User: The target is primate ArfGAP with dual PH domains 2.

Target sequence: MGDRERNKKRLLELLQAAGTGNAHCADCGAADPDWASYKLGIFICLNCSGVHRNFPDISKVKSVRLDFWDDSIVEGLKGTMDSS

Starting antibody Fv, numbered sequentially along each chain: VH: QVQLQESGPGLVKPSETLSLTCTVSGGSIISGFAAWGWIRQPPGKGLEWIGSILSSGLTKYNPSLKSRVTISVDTSKNQFSLKMNSMTAADTAVYYCARFQVYFPNGSPYSSTLLIDYWGQGTLVTVSS VL: QSALTQPPSVSGAPGQRVAISCTGSSAYINEDIAVHWYQQLPRTAPKLLIYGNDKRPSGVPDRFSGSQSGTSASLVITGLQPEDEADYFCQSFDSKTYLQVFGTGTKVTVL

Predicted starting complex, target first:
Amino acid sequence: MGDRERNKKRLLELLQAAGTGNAHCADCGAADPDWASYKLGIFICLNCSGVHRNFPDISKVKSVRLDFWDDSIVEGLKGTMDSS
Amino acid sequence: QVQLQESGPGLVKPSETLSLTCTVSGGSIISGFAAWGWIRQPPGKGLEWIGSILSSGLTKYNPSLKSRVTISVDTSKNQFSLKMNSMTAADTAVYYCARFQVYFPNGSPYSSTLLIDYWGQGTLVTVSS
Amino acid sequence: QSALTQPPSVSGAPGQRVAISCTGSSAYINEDIAVHWYQQLPRTAPKLLIYGNDKRPSGVPDRFSGSQSGTSASLVITGLQPEDEADYFCQSFDSKTYLQVFGTGTKVTVL
């Protein structure tokens, strides 16, 4: 299945989309976040992802680069971003 | 050097609401890898975590206190606060604000814990009629 | 019923070694969960003493050391000094709920 490659491309496109603010960590503003909270619909840096991991009822985190993203999780992330 | 300072009344009547503010100086409350929290210590007793807040406003509370606790953040003032309703004599304690910093054991991005690297000096809150 | 249990008190003469245990279940202490330690001098706020089981922040003397094995962590003070008379608390979290938890605390008395 090509889901890994397709979904990584979709995530990188979301990260780099102009005018979205996704190029900076939603919590601390650090450039080039490479983690996401797919429950909150935000991109965050490594350190903020570690903080979020301690709030699991509210936030679920995955690495854009290291983790597998299936279609439903990518769609959920995008849907939450769009509705916010 | 980051410093935290609690402010608020030292005396609260039974059934009333405690309101405390923590002012952060020497650093930004928006700094990454931190949660901001409240901890209390009854006289002669141990430490109890009350709850924590992220600069984004996300909170987590001690379940034993959750029904009467609200923690909030004001990033424009570099402050966070504690509100605790329905105070009783059992709530008499020193209240500390604190910065919880992320730590990754073994260098893994998938495992993290929070340590407290800065504590406020503490403020005694007495609940008495 | 406490999540992290410490002895209520330990004592030693100046120059001696004292050890403080912090014991929990694997939900609080294991190889993937670091334990942190705080020193609270009389009538002061706690301060970070040891983090990540065994690491000292800048300014903490090397006579303080920590370790973790199984479901127990230990803080050791060698060369005990009068200024070490304080309360000591371990800290971890519940790995199921992510609630922050402190140990029951240990008073160190210097004889």
């Amino acid at each position: 299945m090509g889901d890994r490659e397709r979904n990584k491309k979709r995530l990188l496109e979301l990260l780099q989309a102009a005018g979205t603010g996704n190029a900076h960590c939603a919590d601390c503003g650090a450039a080039d976040p490479d983690w996401a909270s797919y429950k909150l619909g935000i991109f965050i840096c490594l350190n903020c992802s570690g903080v979020h991991r301690n709030f699991p009822d509210i936030s679920k985190v995955k690495s854009v680069r290291l983790d597998f993203w299936d279609d439903s999780i990518v769609e959920g992330l995008k849907g939450t971003m769009d509705s916010s | 050097q980051v410093q935290l300072q609690e402010s608020g009344p030292g005396l609260v009547k039974p059934s009333e609401t405690l309101s405390l503010t923590c002012t952060v100086s020497g650093g930004s409350i928006i700094s990454g890898f931190a949660a901001w929290g409240w901890i209390r210590q009854p006289p002669g007793k141990g430490l109890e975590w009350i709850g924590s807040i992220l600069s984004s406003g996300l909170t987590k509370y001690n379940p034993s206190l959750k029904s009467r606790v609200t923690i909030s953040v004001d990033t424009s003032k570099n402050q966070f606060s504690l509100k605790m309703n329905s105070m009783t004599a059992a709530d008499t304690a020193v209240y500390y604000c604190a910065r919880f910093q992320v730590y990754f054991p073994n260098g893994s991005p998938y495992s993290s814990t929070l340590l407290i690297d800065y504590w406020g000096q503490g403020t005694l809150v007495t609940v008495s009629s | 019923q406490s999540a992290l249990t410490q002895p209520p008190s330990v004592s030693g003469a100046p120059g001696q070694r004292v050890a403080i245990s912090c014991t929990g279940s694997s939900a609080y202490i294991n190889e993937d969960i670091a334990v942190h330690w705080y020193q609270q001098l009389p009538r002061t706020a706690p301060k970070l003493l040891i983090y990540g089981n065994d690491k000292r922040p800048s300014g903490v003397p090397d006579r303080f050391s920590g370790s973790q094995s199984g479901t127990s962590a230990s803080l050791v003070i060698t060369g005990l000094q009068p200024e070490d008379e304080a309360d000591y608390f371990c800290q971890s979290f519940d790995s199921k709920t992510y609630l922050q938890v402190f140990g029951t605390g240990t008073k160190v008395t210097v004889l």

All structures and binding outcomes here are computed predictions, not experimental measurements.

Characterise the effect of heavy V102E on binding to the target.

Model: Strongly unfavourable: predicted binding suffers greatly. Heavy Val102, in CDR-H3, rests against Asn47, Gly50 and Val51 on a target helix. With glutamate there, no reliable bound arrangement emerges. The likely reason is that this close fit leaves little room for a longer side chain or for water around its charge. Valine stays.

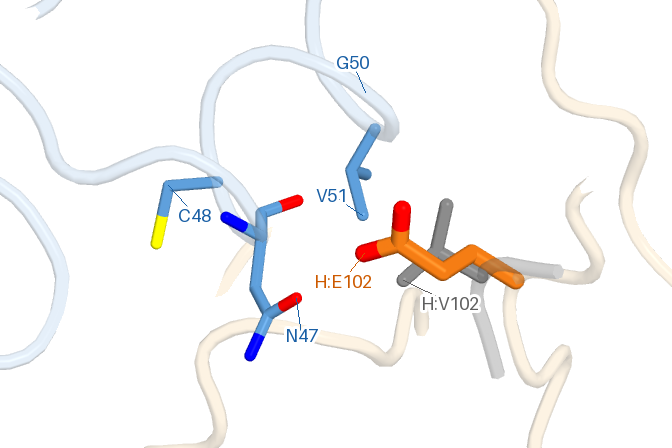
Heavy V102E is shown with the old side chain gray, the new one orange, and target Asn47, Cys48, Gly50 and Val51 blue. Each close-up shows one of several predicted models, with close polar atoms joined by dashes; some don't hold up in repeat predictions, and the text doesn't count them.

User: Rate heavy S52G as positive, negative, or null for affinity.

Model: Null, according to the prediction. Heavy Ser52, in CDR-H2, only grazes target Phe55, and glycine does the same. The hydroxyl seems to contribute little, and the baseline is unchanged.

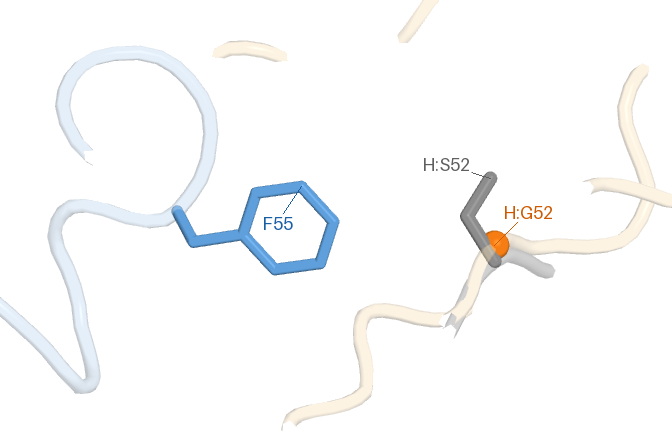
Heavy S52G is shown beside target Phe55.

User: Consider heavy T59W. Does it raise, lower, or preserve binding?

Model: Preserves it, as modelled. Threonine and tryptophan at this CDR-H2 position both make only glancing contact with target Phe55 and Ile58. The large ring finds no extra packing, and the mutant is not carried forward.

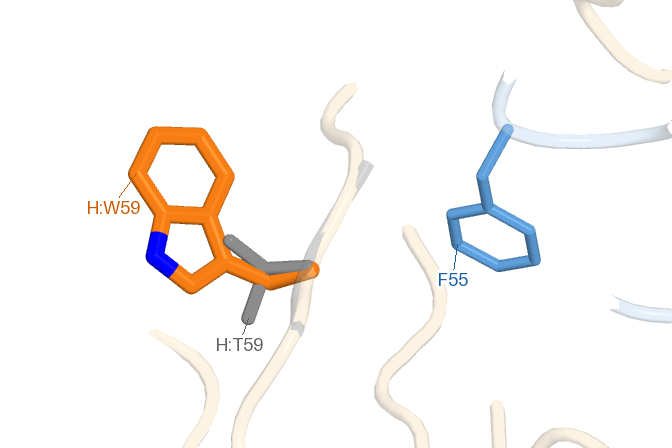
Heavy T59W is shown with target Phe55.

User: Is the heavy I30S mutant a weaker or stronger partner for the target?

Model: Neither, the prediction suggests. Heavy Ile30, in CDR-H1, brushes target Asp27 and Cys28, as does serine. So faint a contact probably makes little use of a hydrophobic side chain. Isoleucine stays.

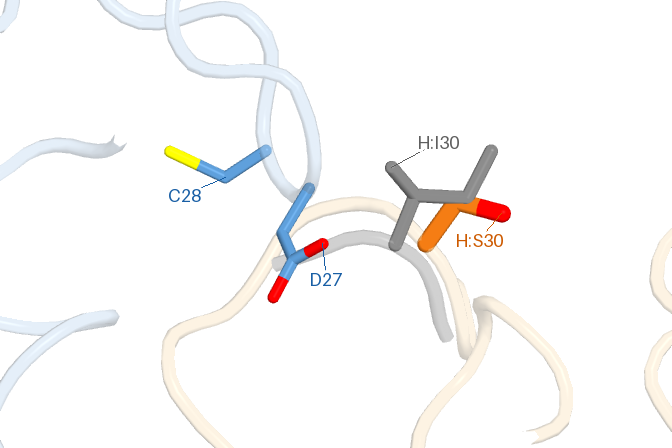
Heavy I30S is shown near target Asp27 and Cys28.

User: What effect does heavy L54W have on binding?

Model: An unfavourable one: predicted binding suffers. Heavy Leu54, in CDR-H2, lies against the hydrophobic target residues Val51 and Phe55. Tryptophan still reaches both, and heavy Leu58 gains contact with Phe55. However, heavy Ala35 loses target Phe55, heavy Val102 loses target Val51, and the salt bridge from heavy Lys60 to target Asp57 breaks. The bulky ring seems to displace its neighbours, so leucine is retained.

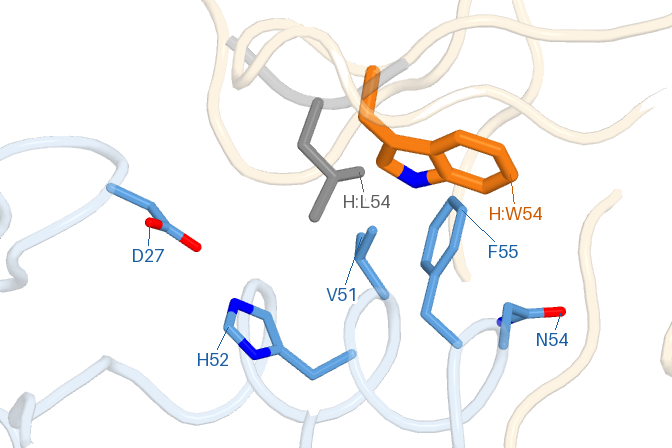
Heavy L54W is shown among target Asp27, Val51, His52, Asn54 and Phe55.

User: Is heavy T59V positive, negative, or null for affinity?

Model: Most likely null, as computed. Valine swaps threonine's hydroxyl for a methyl and remains on the fringe of target Phe55 and Ile58. Together with the tryptophan mutant, this suggests that neither size nor polarity matters much here. The baseline stands.

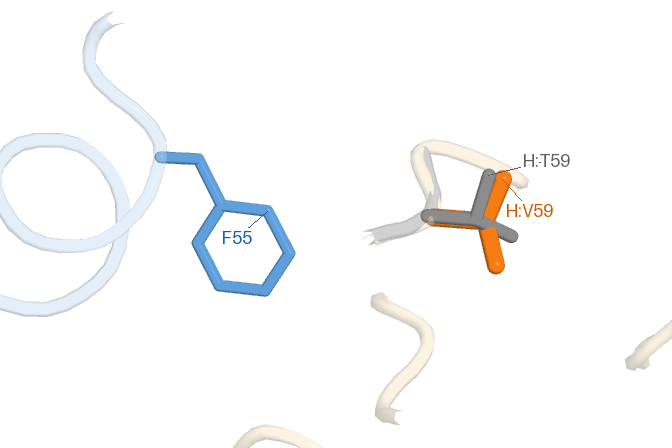
Heavy T59V is shown next to target Phe55.

User: Consider light F93H. Does it raise, lower, or preserve binding?

Model: It raises predicted binding, and this mutant becomes the baseline. Light Phe93, in CDR-L3, has no consistent target contact, whereas histidine just reaches target Asn54. Elsewhere, a hydrogen bond forms between the backbones of heavy Gly32 and target Cys48. A smaller, polar ring may suit the asparagine's surroundings better, though such a light touch explains the gain only in part.

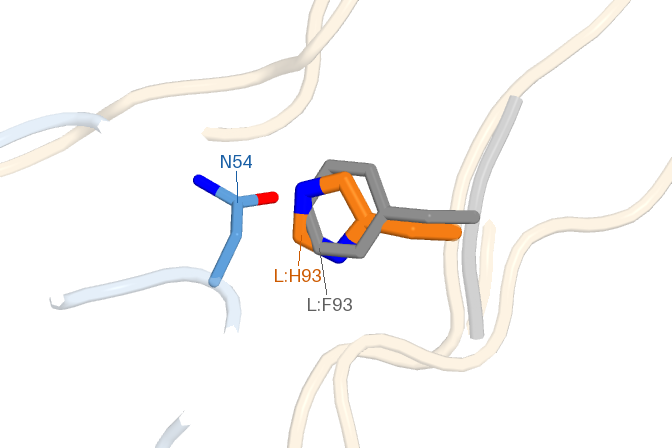
Light F93H is shown beside target Asn54.

User: Does light H93S make a weaker or stronger partner?

Model: Weaker, the prediction indicates. Serine skims target Asn54 much as histidine does, but nearby light Tyr98 loses its contact with target Arg53. Polarity alone therefore seems insufficient, and the histidine ring may also help position the loop. The baseline keeps histidine.

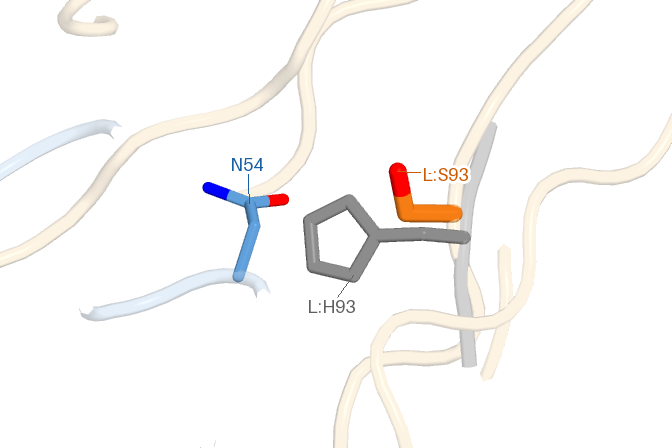
Light H93S is shown with target Asn54.

User: Characterise the effect of heavy I30S on the current baseline.

Model: Neutral: predicted binding is essentially unaltered. Isoleucine now grazes only target Asp27, while serine grazes Cys28 as well. Heavy Val102 picks up packing against target Asn47, but the backbone bond between heavy Gly32 and target Cys48 disappears. These shifts may offset each other, and the replacement is again left out.

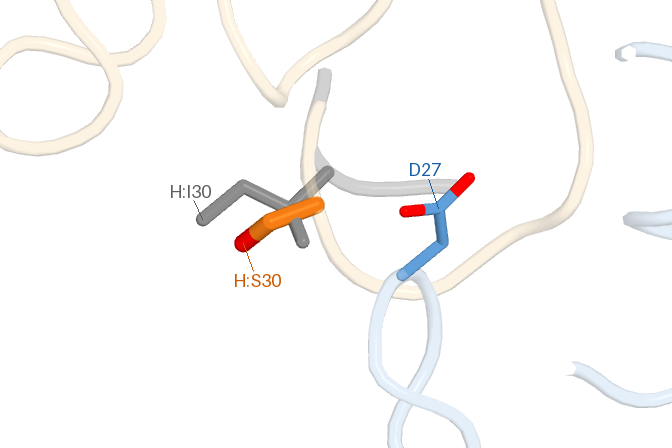
Heavy I30S is shown near target Asp27.

User: Rate light Y98I as positive, negative, or null for affinity.

Model: Negative, by the prediction. Light Tyr98, in CDR-L3, spreads across target Arg53, Asn54 and Pro56. Isoleucine holds on to Asn54 and Pro56 but misses Arg53, and heavy Tyr110 also loses its backbone hydrogen bond to that arginine. The long, flat tyrosine probably steadies the arginine in a way that a short, branched side chain cannot. Tyrosine stays.

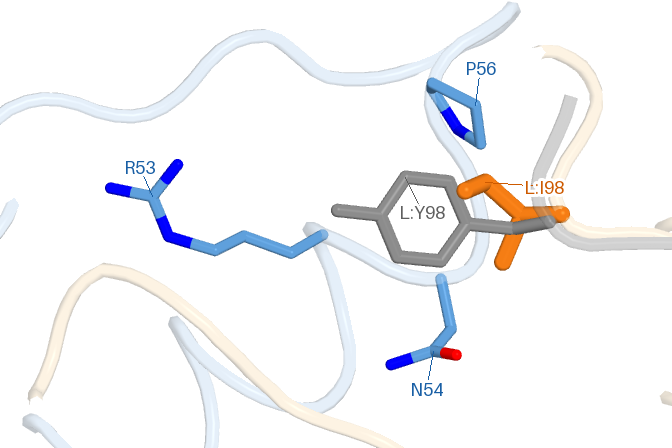
Light Y98I is shown with target Arg53, Asn54 and Pro56.

User: Take heavy S52T. Is binding raised, lowered, or preserved?

Model: Preserved, as modelled. Threonine turns serine's faint contact with target Phe55 into real packing, but heavy Ala35 loses its own contact with that ring. This looks like an even trade, and the baseline keeps serine.

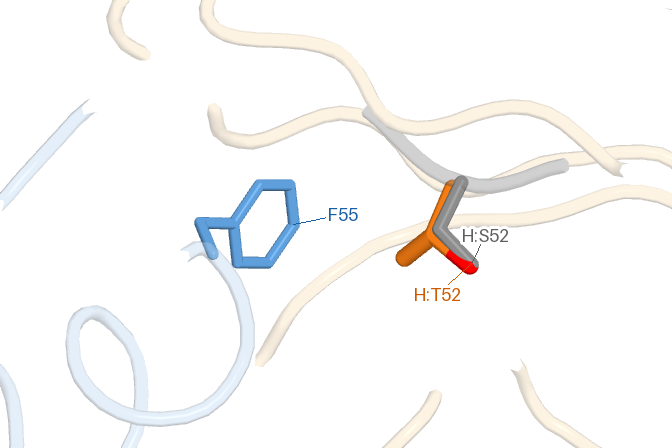
Heavy S52T is shown beside target Phe55.

User: Is the heavy S112V mutant a weaker or stronger partner?

Model: It is predicted to be far weaker. Heavy Ser112, in CDR-H3, nestles against target Gly50 and forms hydrogen bonds with its backbone and with target Asn54. Valine sits against target Gly50 and Arg53 but makes neither bond. The backbone bond from heavy Tyr110 to target Arg53 also goes, and a new bond from heavy Lys60 to the backbone of target Asn54 does not make up the loss. This spot appears to need a small side chain with a hydroxyl, so serine remains.

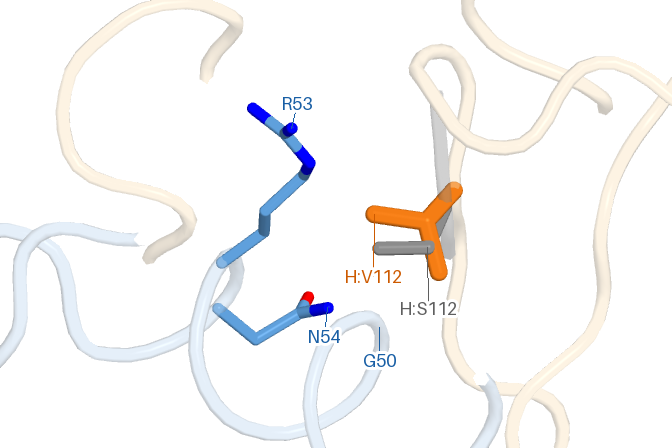
Heavy S112V is shown with target Gly50, Arg53 and Asn54.

User: How would you characterise the effect of heavy F33G?

Model: Favourable: predicted binding improves, and this replacement joins light F93H in the baseline. Heavy Phe33, in CDR-H1, leans on target Asn47, while glycine only brushes Asn47, Cys48 and Val51. Heavy Val102 gains target Asn47 and gives up Val51, and heavy Gly32 loses its backbone bond to target Cys48. The contacts alone do not explain the improvement. Removing the ring may relieve crowding, or glycine may let the loop adopt an easier shape.

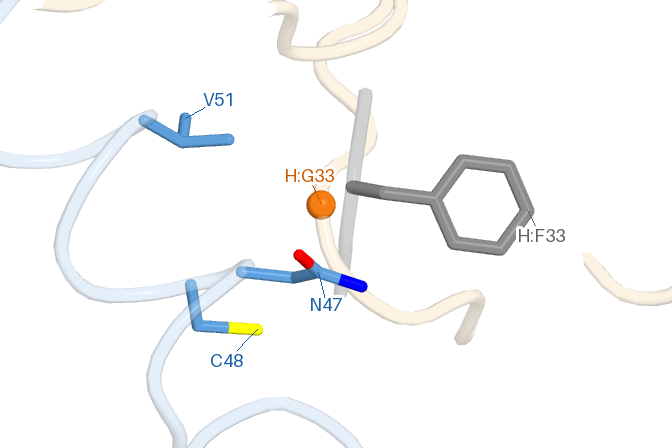
Heavy F33G is shown near target Asn47, Cys48 and Val51.

User: Would you rate heavy A34Q positive, negative, or null?

Model: Null for predicted affinity. Heavy Ala34, in CDR-H1, hardly meets target Val51, and glutamine adds no hydrogen bond to the target. Heavy Ile30 stops packing against target Cys28, at no evident cost. Alanine stays.

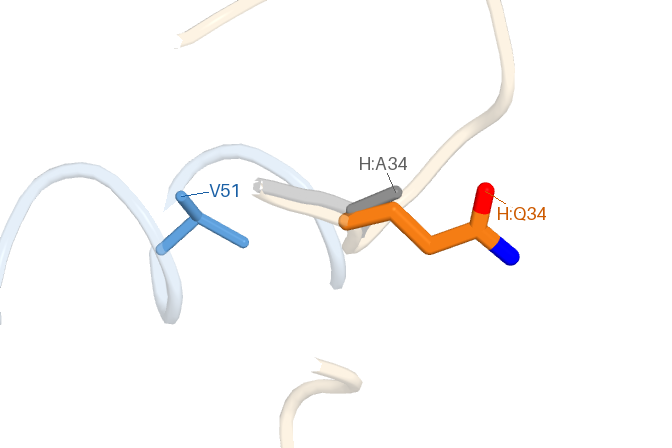
Heavy A34Q is shown beside target Val51.

User: Consider heavy A34I. Does it raise, lower, or preserve binding?

Model: It is expected to preserve it. Isoleucine is chemically a good match for target Val51, yet its contact is as marginal as alanine's and the other contacts hold. The side chain may point away from the target. The baseline is unchanged.

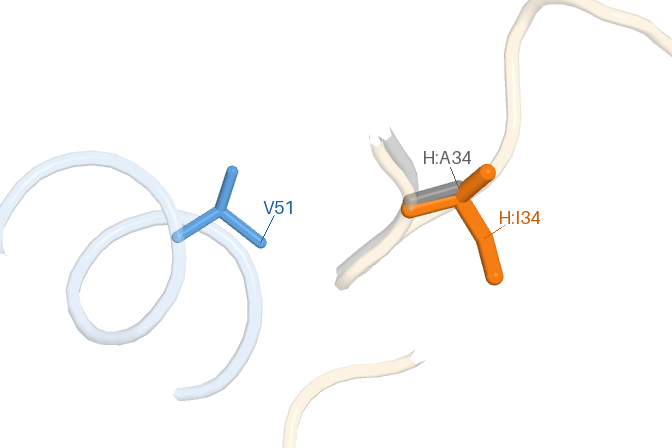
Heavy A34I is shown with target Val51.

User: Is the heavy A34Y mutant a weaker or stronger partner?

Model: Apparently neither, as computed. Tyrosine also just skims target Val51. Heavy Val102 regains its packing on that valine, while heavy Ile30 loses target Cys28. The position seems to accept very different side chains without benefiting from them, and alanine is kept.

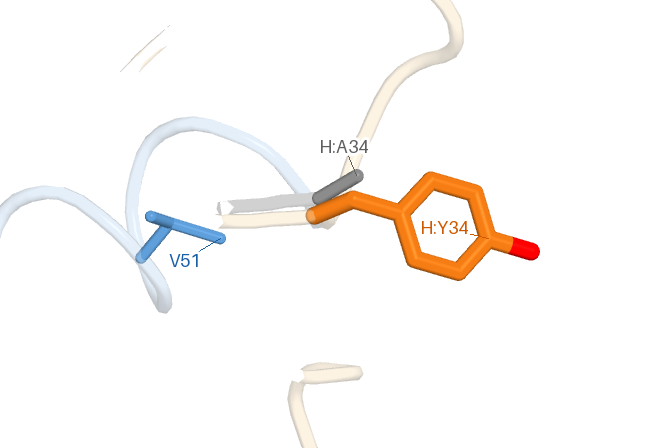
Heavy A34Y is shown next to target Val51.

User: Which design is best overall?

Model: The one carrying heavy F33G/light F93H. Its predicted binding is far better than that of the starting antibody, and its interface is modelled with confidence.

Final sequence: VH: QVQLQESGPGLVKPSETLSLTCTVSGGSIISGGAAWGWIRQPPGKGLEWIGSILSSGLTKYNPSLKSRVTISVDTSKNQFSLKMNSMTAADTAVYYCARFQVYFPNGSPYSSTLLIDYWGQGTLVTVSS VL: QSALTQPPSVSGAPGQRVAISCTGSSAYINEDIAVHWYQQLPRTAPKLLIYGNDKRPSGVPDRFSGSQSGTSASLVITGLQPEDEADYFCQSHDSKTYLQVFGTGTKVTVL

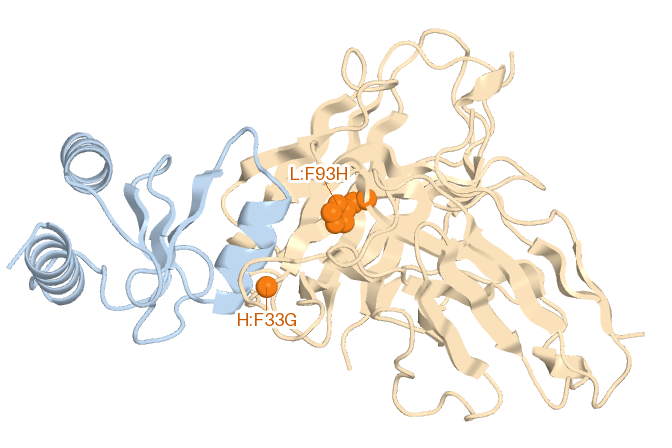
The whole final complex is shown with the target pale blue, the antibody pale orange, and the replacements heavy F33G/light F93H as orange spheres.

User: What does this target want from a binder?

Model: The predictions favour a close, uncrowded fit along the target helix from Leu46 to Asn54. The clearest preferences are a compact hydrophobic side chain at heavy 102, a small hydrogen-bonding one at heavy 112, and an aromatic at light 98 that reaches target Arg53. Leucine at heavy 54 covers target Val51 and Phe55 without the apparent crowding of tryptophan. At the margins, glycine is favoured over phenylalanine at heavy 33, and histidine over phenylalanine or serine at light 93.

Other contacts complete the modelled interface, although no mutant tests them directly. Heavy Phe104 and Leu114 lie along the helix, heavy Pro109 and Tyr110 meet target Trp35, and that tyrosine hydrogen-bonds to target Asp67. Heavy Ala35 and Lys60 touch target Phe55, and heavy Leu58 covers target Ile58.

The predictions argue against a charged glutamate at heavy 102, losing the hydroxyl at heavy 112, a bulky ring at heavy 54, and a shorter aliphatic side chain at light 98. Heavy 30, 34, 52 and 59 tolerate the replacements tried but offer no predicted gain.